Changing a nanobody against an AraC-type domain

The target is an AraC-type arabinose-binding/dimerisation domain-containing protein from Myxococcia.

Target sequence: MFDVTELDQEVRAEATFERNGYAARTLVRTADLRIVFIAMSEGSHIKEHEASETASIHVVKGHVRVGLADRAADLREGQLLVLDSGLRHDVEAAADSAFLLTLGWSK

Starting nanobody, numbered sequentially along the chain: EVQLVESGGGLVQTGDSLRLSCAASGSIFRGLLMAWFRQAPGKQRELVARVWISGNAVYADFAKVRFTISRDTAKQTVYLQMSSLRPEDTAVYYCAVLTWTTSYWGQGTQVTVSS

Co-folded model of the target and the binder:
């Protein structure tokens, strides 16, 4: 069982967060599921990358923006975005934010 | 309604630099993500670079070293500084505002790089 409020406090206390303005913690890593908690400070930016599997981004605190090659999403607390496998994207925090990244595995 | 007008294209030689400009106008416009795309004859339109209102940017691999995207939010303008131009950079360059539902596009400006 995970508490996102406690996770947010813990992850924001990490040295990585102080250096980069964001940090991540893997909560679940099984053969067919990965769940990652990410905390971001306002204005921080996760550079463009690609999820190897279908992923969801679920904002649990604040406001994040997701950029794709030809569109942009503006996600607030409670909103969820699904990214098809292979889509390159970047993430910017418009406020202090946290989100859950869930990756499913195809066989 | 948002209108985008590109300028700064032209004919240049290999190794030259060019600066493209794109002015946005219209009703309330808060382009959170602005971008430059290009389309060469017979090819699909491709992203060159995109930039958030904060100034954070993403570049295509071919552009990472030679091109710089920037914006002036007060003037509602986005720029593409292109350096060390090559013949393969020959294309129509389009300015865009990217949104989730509808993206807005300029008419394009031609860049031609001779050998």
């Amino acid at each position: 069982m995970f508490d996102v409020t406690e996770l947010d406090q813990e992850v924001r206390a990490e040295a990585t967060f102080e250096r980069n303005g964001y940090a991540a913690r893997t909560l679940v890593r099984t053969a067919d599921l990965r769940i990652v908690f990410i905390a971001m400070s306002e204005g921080s930016h996760i550079k463009e990358h690609e999820a190897s599997e279908t992923a969801s981004i679920h904002v649990v605190k604040g406001h994040v923006r997701v950029g794709l090659a030809d569109r942009a999403a503006d996600l607030r607390e409670g909103q969820l975005l699904v990214l098809d496998s292979g889509l390159r994207h970047d993430v910017e925090a418009a406020a202090d934010s946290a989100f859950l990244l869930t990756l499913g595995w195809s066989k | 309604e948002v209108q985008l007008v590109e300028s700064g294209g032209g004919l240049v030689q290999t190794g030259d630099s060019l600066r493209l400009s794109c002015a946005a106008s219209g009703s309330i416009f808060r382009g959170l993500l602005m971008a430059w795309f290009r389309q060469a004859p017979g090819k699909q339109r491709e992203l060159v670079a995109r930039v958030w209102i904060s100034g954070n940017a993403v570049y295509a691999d071919f552009a990472k070293v030679r091109f710089t995207i920037s914006r002036d939010t007060a003037k509602q303008t986005v720029y593409l500084q292109m350096s060390s131009l090559r013949p393969e950079d020959t294309a129509v360059y389009y300015c865009a505002v990217l949104t989730w539902t509808t993206s807005y596009w300029g008419q394009g400006t031609q860049v031609t790089v001779s050998s």

All structures and binding effects here are model predictions, and experiments might show otherwise.

Q: Could p.Leu32Ala + p.Ile53Tyr boost the nanobody's binding to the target?

A: Yes, it is predicted to, and this mutant becomes the baseline. In the binder, Leu32 in CDR1 only grazes target Arg65 and Asp74, and Ile53 in CDR2 grazes Arg65. Neither replacement makes steady contact. Binder Trp52 also stops packing on target Ala72 and Asp90, so the contacts do not explain the gain.

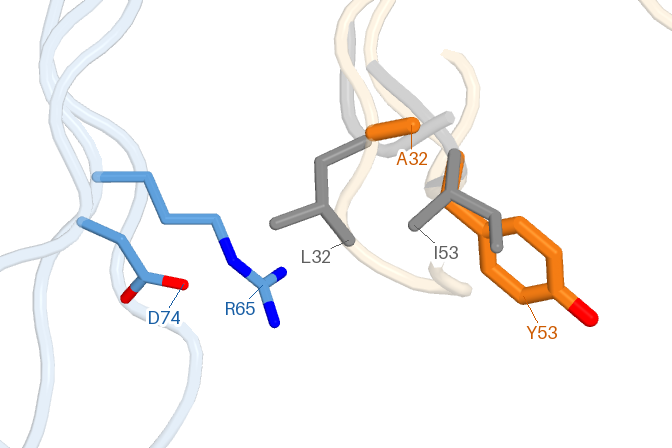
The p.Leu32Ala + p.Ile53Tyr changes near target Arg65 and Asp74, with old side chains gray, new ones orange and target residues blue. These views use one predicted model apiece and draw its polar contacts as dashes; the description keeps to bonds found in a majority of the models.

Q: Is the p.Trp52Tyr mutant a stronger or weaker binder than the baseline?

A: Neither; it is predicted to be about on par, and Trp52 stays. This CDR2 tryptophan lies on target strand residues Arg65, Val66, Gly67 and Glu92 and hydrogen-bonds to Asp90. Tyrosine gives up the Val66 packing but keeps the Asp90 bond and adds one to the Gly67 backbone. Either aromatic with a hydrogen-bond donor seems to serve.

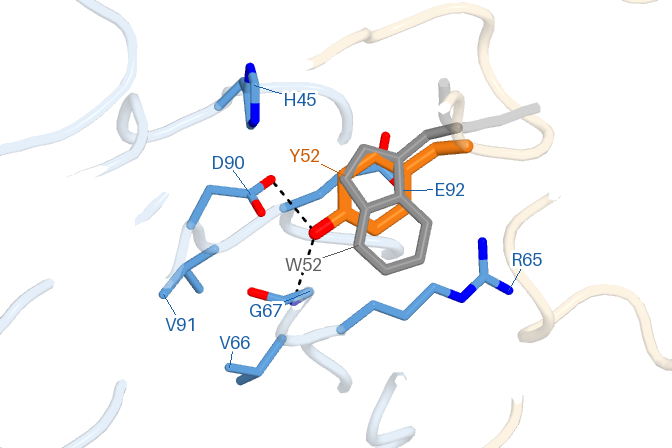
The p.Trp52Tyr change with target Arg65, Val66, Gly67, Asp90 and Glu92.

Q: Is binding preserved in the p.Gly31Asn mutant?

A: Yes, predicted binding is essentially preserved, and the baseline stands. Asparagine packs against target Arg65, which the CDR1 glycine only brushes, but the added contact brings no evident benefit.

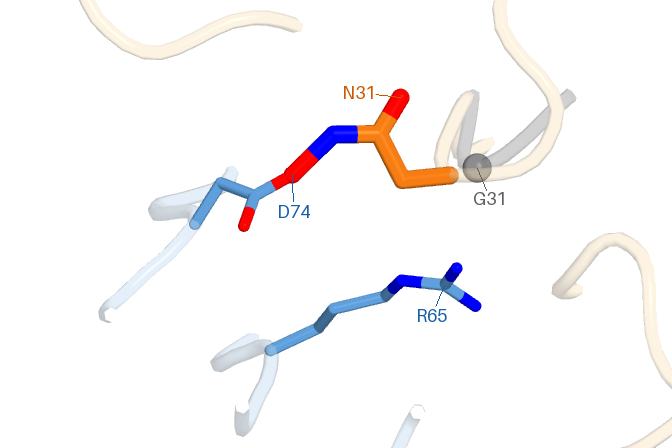
The p.Gly31Asn change beside target Arg65 and Asp74.

Q: Would p.Asn56Asp + p.Val58Pro tighten or loosen the grip on the target?

A: Loosen it greatly, by prediction. In CDR2, Asp56 still packs on target His45 but loses asparagine's hydrogen bond to Glu92, plausibly because an acid replaces a donor beside another acid. Pro58 gives up valine's packing on target Glu48 and Asp90, and binder Arg50 loses its hold on target Gly67. New contacts elsewhere do not compensate, and either change could be responsible.

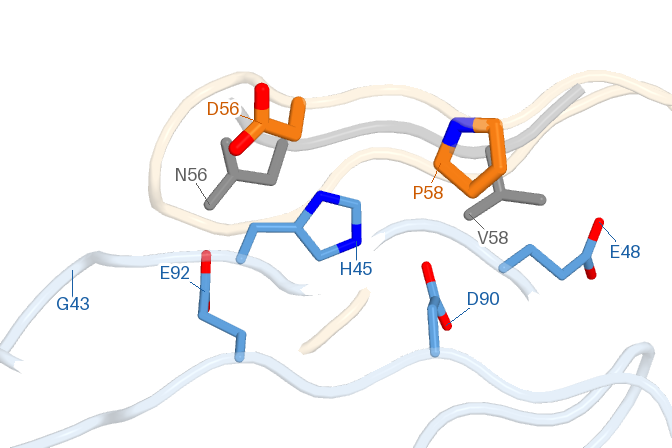
The p.Asn56Asp + p.Val58Pro changes with target His45, Glu48, Asp90 and Glu92.

Q: What does p.Leu33Pro do to the binder's affinity?

A: It raises predicted affinity, and Pro33 joins the baseline. Both residues pack on target Ala72 from CDR1. The differences lie elsewhere: binder Phe29, Phe37 and Trp52 now pack on target Asp74, Asp70 and Ala72, respectively. A more compact residue may let its neighbors settle closer.

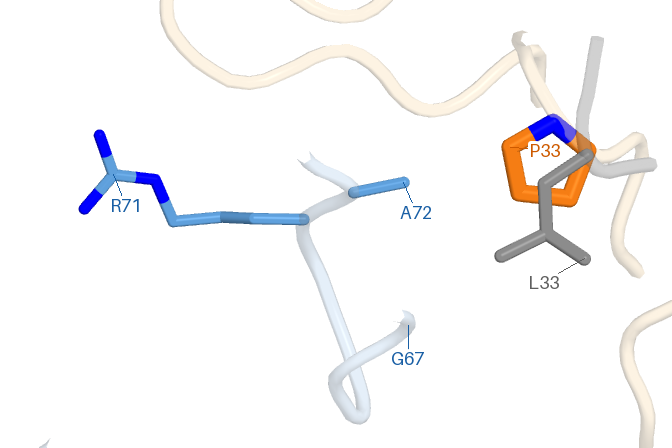
The p.Leu33Pro change near target Gly67, Arg71 and Ala72.

Q: Could p.Tyr59Ala + p.Ser103Tyr strengthen binding?

A: No, it is predicted to reduce binding. Binder position 59 in CDR2 only skims target Glu48 with either side chain, and Tyr103 in CDR3 skims Arg71 as well as the Asp70 that serine approaches. Binder Trp100 loses its backbone hydrogen bond to target Arg71, and binder Phe37 leaves target Asp70. The bulkier Tyr103 may disturb the fit against this loop, though it is not tested alone.

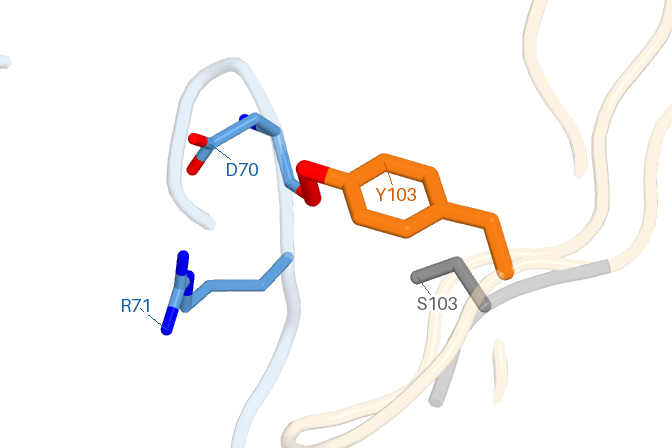
The p.Ser103Tyr change beside target Asp70 and Arg71.

Q: Does p.Arg50Ser + p.Leu98Pro make a stronger or weaker binder?

A: Far weaker, in the prediction, with no reliable bound structure emerging. Baseline Arg50 in CDR2 forms salt bridges with target Glu48 and Asp90 and hydrogen-bonds to the backbone of Gly67 and Leu68. Serine has neither the charge nor the reach for that. Proline may also distort CDR3 where Leu98 rests on target Asp70 and Arg71.

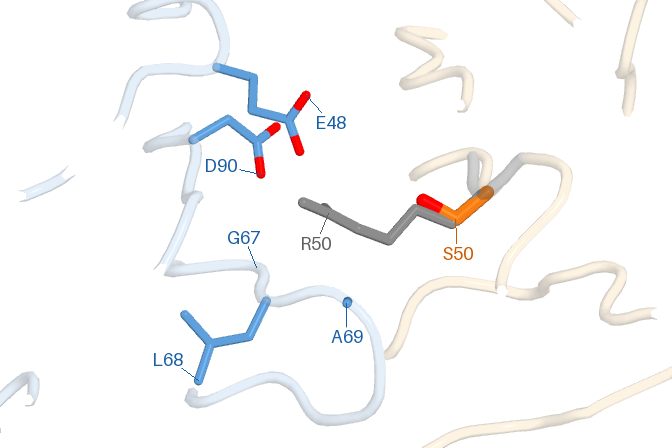
The p.Arg50Ser change, laid onto the baseline pose, with target Glu48, Gly67, Leu68 and Asp90.

Q: Does binding hold up with p.Asn56Ala + p.Thr102Arg?

A: No, predicted binding is reduced. Binder Ala56 retains the packing on target His45 but cannot hydrogen-bond to Glu92. Position 102 in CDR3 makes no lasting contact as threonine or arginine, so the missing bond is the more visible suspect.

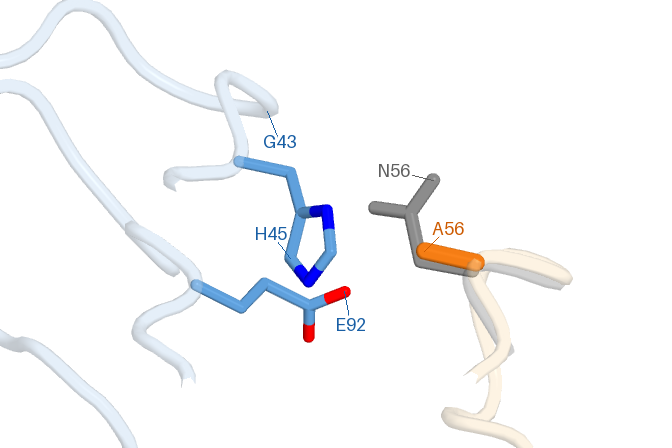
The p.Asn56Ala change near target Gly43, His45 and Glu92.

Q: Would p.Arg50Met + p.Tyr59Ser tighten or loosen the hold?

A: It is expected to loosen it severely, and the model cannot place the binder with confidence. Methionine is long but neutral, unable to reproduce Arg50's salt bridges or its hydrogen bonds to the target backbone. Binder Tyr59 hardly meets target Glu48, which makes losing the arginine the likelier cause.

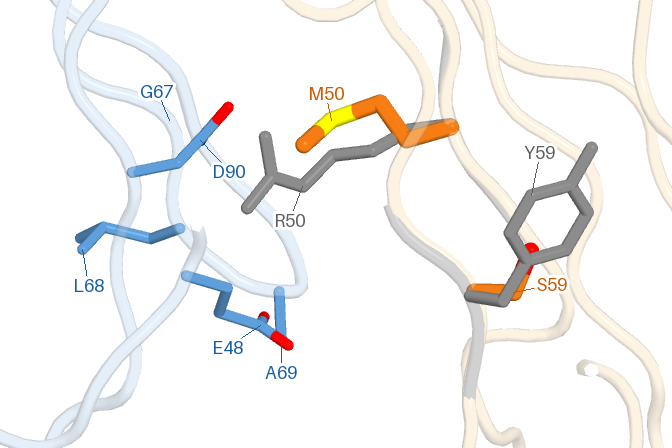
The p.Arg50Met + p.Tyr59Ser changes, laid onto the baseline pose, with target Glu48, Gly67, Leu68 and Asp90.

Q: What happens to affinity with p.Gly31Leu + p.Thr99Ser?

A: Predicted affinity falls. Binder Leu31 stays as marginal to target Arg65 and Asp74 as glycine, and Ser99 in CDR3 keeps the backbone-to-backbone hydrogen bond with target Ala72. However, binder Phe29 and Leu98 lose their packing on target Asp74 and Arg71, respectively, suggesting that the loops shift.

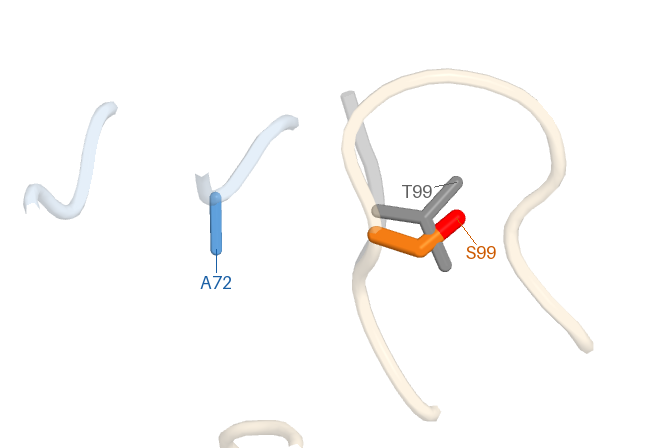
The p.Thr99Ser change beside target Ala72.

Q: Could p.Gly31Tyr + p.Thr99Ile improve binding?

A: No, modelled binding weakens. Binder Tyr31 gains packing on target Arg65, but Ile99 loses the backbone bond to target Ala72, and binder Phe29 leaves target Asp74. That bond needs no side chain, so one or both changes probably alter how the main chain sits.

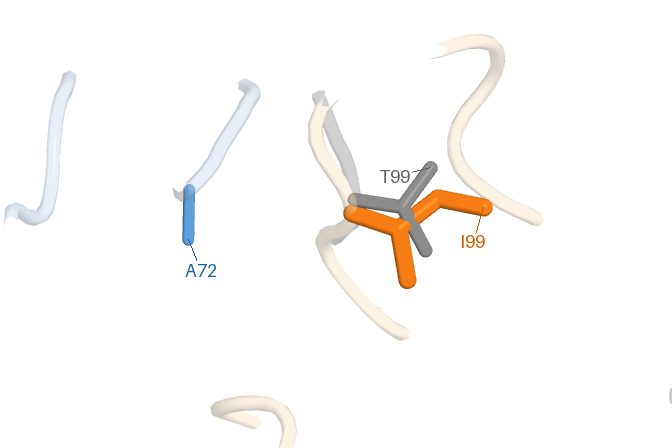
The p.Thr99Ile change beside target Ala72.

Q: Is p.Phe29Pro + p.Pro33Thr stronger or weaker than the baseline?

A: Stronger, by prediction, and both changes enter the baseline. Yet binder Pro29 gives up phenylalanine's packing on target Asp74, Thr33 only grazes target Ala72, and binder Phe37 leaves target Asp70. Contacts cannot account for this result. A more favorable CDR1 shape is one possibility.

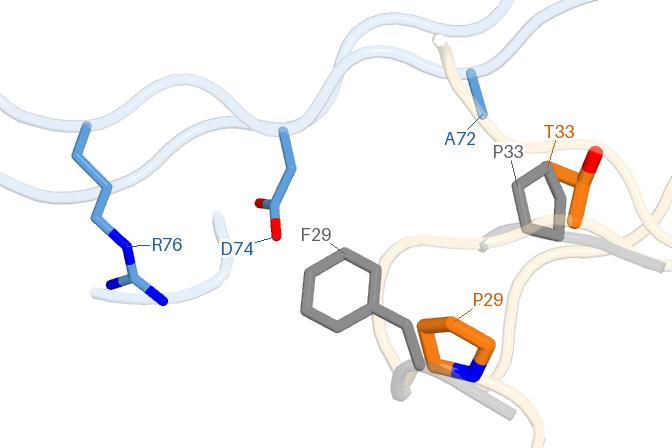
The p.Phe29Pro + p.Pro33Thr changes with target Ala72, Asp74 and Arg76.

Q: Is binding preserved with p.Arg50Lys + p.Asn56Tyr?

A: No, predicted binding drops sharply, leaving no trustworthy pose. Lysine keeps the positive charge but lacks the broad guanidinium group with which binder Arg50 engages target Glu48, Asp90 and the nearby backbone. Charge alone may be insufficient, although Tyr56 also replaces the binder's small donor to target Glu92 and could be to blame.

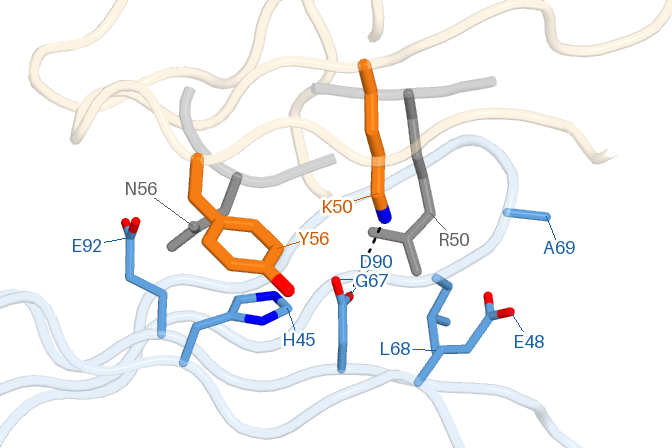
The p.Arg50Lys + p.Asn56Tyr changes with target His45, Glu48, Asp90 and Glu92.

Q: Would p.Arg30Pro + p.Tyr59Arg tighten or loosen the grip?

A: Neither, as modelled, so the baseline is unchanged. In CDR1, a glancing contact from Arg30 to target Arg65 gives way to one from Pro30 to Asp74. Binder Arg59 stays at the fringe of target Glu48, forming no salt bridge despite the opposite charges.

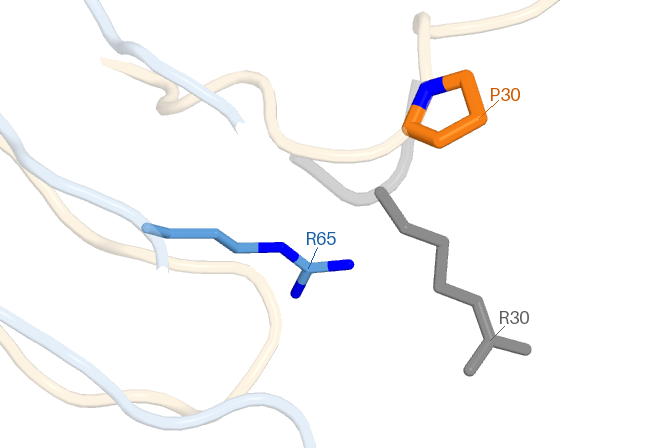
The p.Arg30Pro change near target Arg65.

Q: What does p.Ala32Leu do to affinity?

A: It lowers predicted affinity greatly. Binder Ala32 merely brushes target Ala72, and the restored leucine has no steady contact, so the effect may come through CDR1's own packing. This single change shows that alanine is preferred here, and hints that it contributed to the first mutant's gain.

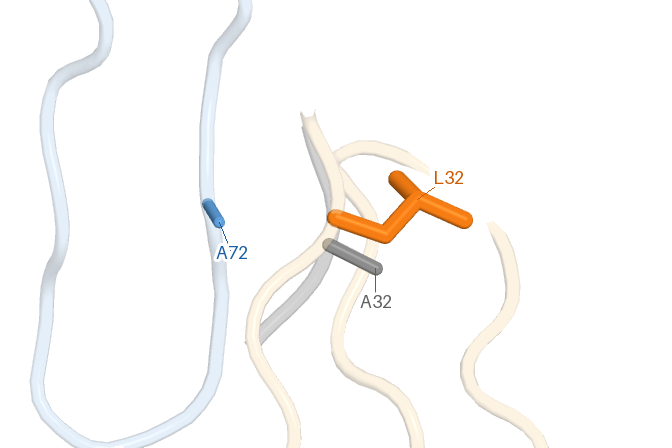
The p.Ala32Leu change near target Ala72.

Q: Could p.Ser54Arg + p.Asn56Leu boost binding?

A: No, it is predicted to reduce binding drastically, and no dependable complex is modelled. Binder Ser54 and Asn56 both hydrogen-bond to target Glu92 from CDR2. Leucine's side chain cannot do so, and arginine, though complementary in charge, may be too long for the spot.

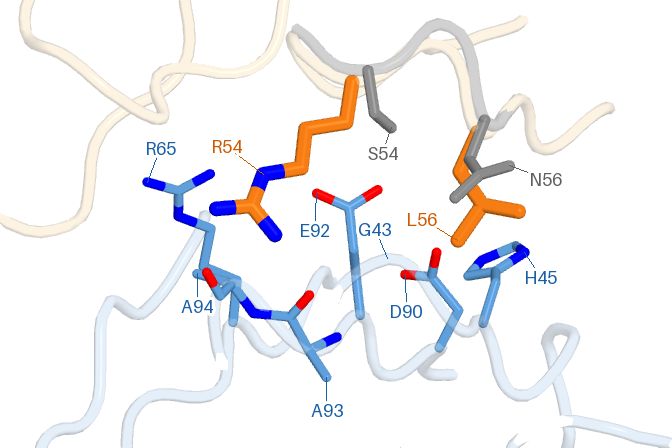
The p.Ser54Arg + p.Asn56Leu changes, laid onto the baseline pose, with target His45, Arg65, Asp90 and Glu92.

Q: Is the p.Ser54Leu + p.Thr99Asn mutant stronger or weaker?

A: It is predicted to be much weaker. Binder Leu54 presses a nonpolar side chain against target Glu92 in place of serine's hydrogen bond, while Asn99 keeps the backbone bond to target Ala72. Binder Asn56 gains a bond to the target Gly43 backbone, and framework Leu47 leaves target Ala69. Depriving the glutamate of a polar partner is a plausible cost, but Asn99 may contribute.

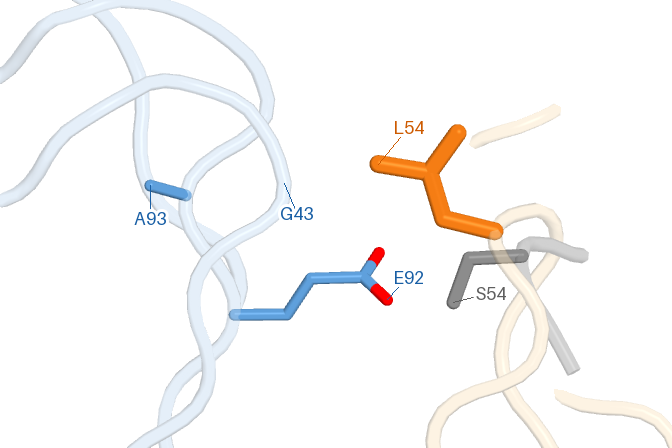
The p.Ser54Leu change with target Gly43, Glu92 and Ala93.

The best design overall carries p.Phe29Pro + p.Leu32Ala + p.Leu33Thr + p.Ile53Tyr. Its predicted binding is far better than the starting nanobody's, and its interface is modelled with confidence.

Final sequence: EVQLVESGGGLVQTGDSLRLSCAASGSIPRGATMAWFRQAPGKQRELVARVWYSGNAVYADFAKVRFTISRDTAKQTVYLQMSSLRPEDTAVYYCAVLTWTTSYWGQGTQVTVSS

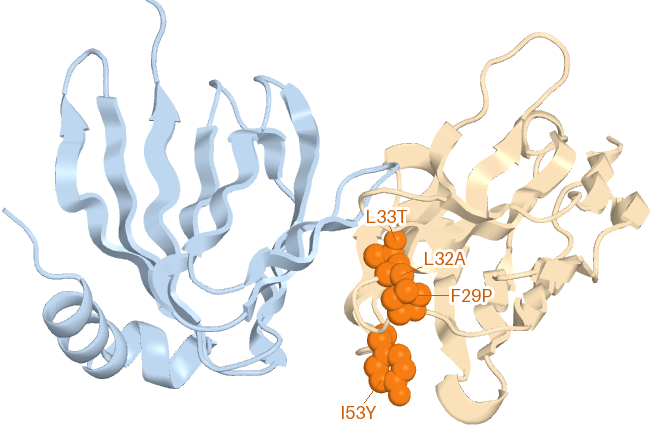
The final complex, with the target pale blue, the binder pale orange and side chains that differ from the start as orange spheres.

For this target, the predictions favor a CDR2 that answers its acidic patch: Arg50 for target Glu48 and Asp90, with Val58 packing alongside, an aromatic donor such as tryptophan or tyrosine at 52, and small, neutral donors at 54 and 56 for target Glu92. In CDR3 they favor keeping Leu98 against target Asp70 and Arg71, and Thr99 and Trp100 pairing backbones with target Ala72. Trp100, never varied, also covers target Leu68, Ala73 and Leu81.

The predicted gains come from positions with little direct contact, mostly in CDR1, where alanine at 32 and the Pro29 and Thr33 combination are favored. The predictions argue against leucine at 32 and against replacing binder Arg50, Ser54, Asn56 or Thr99, although those four are only ever changed together with another residue.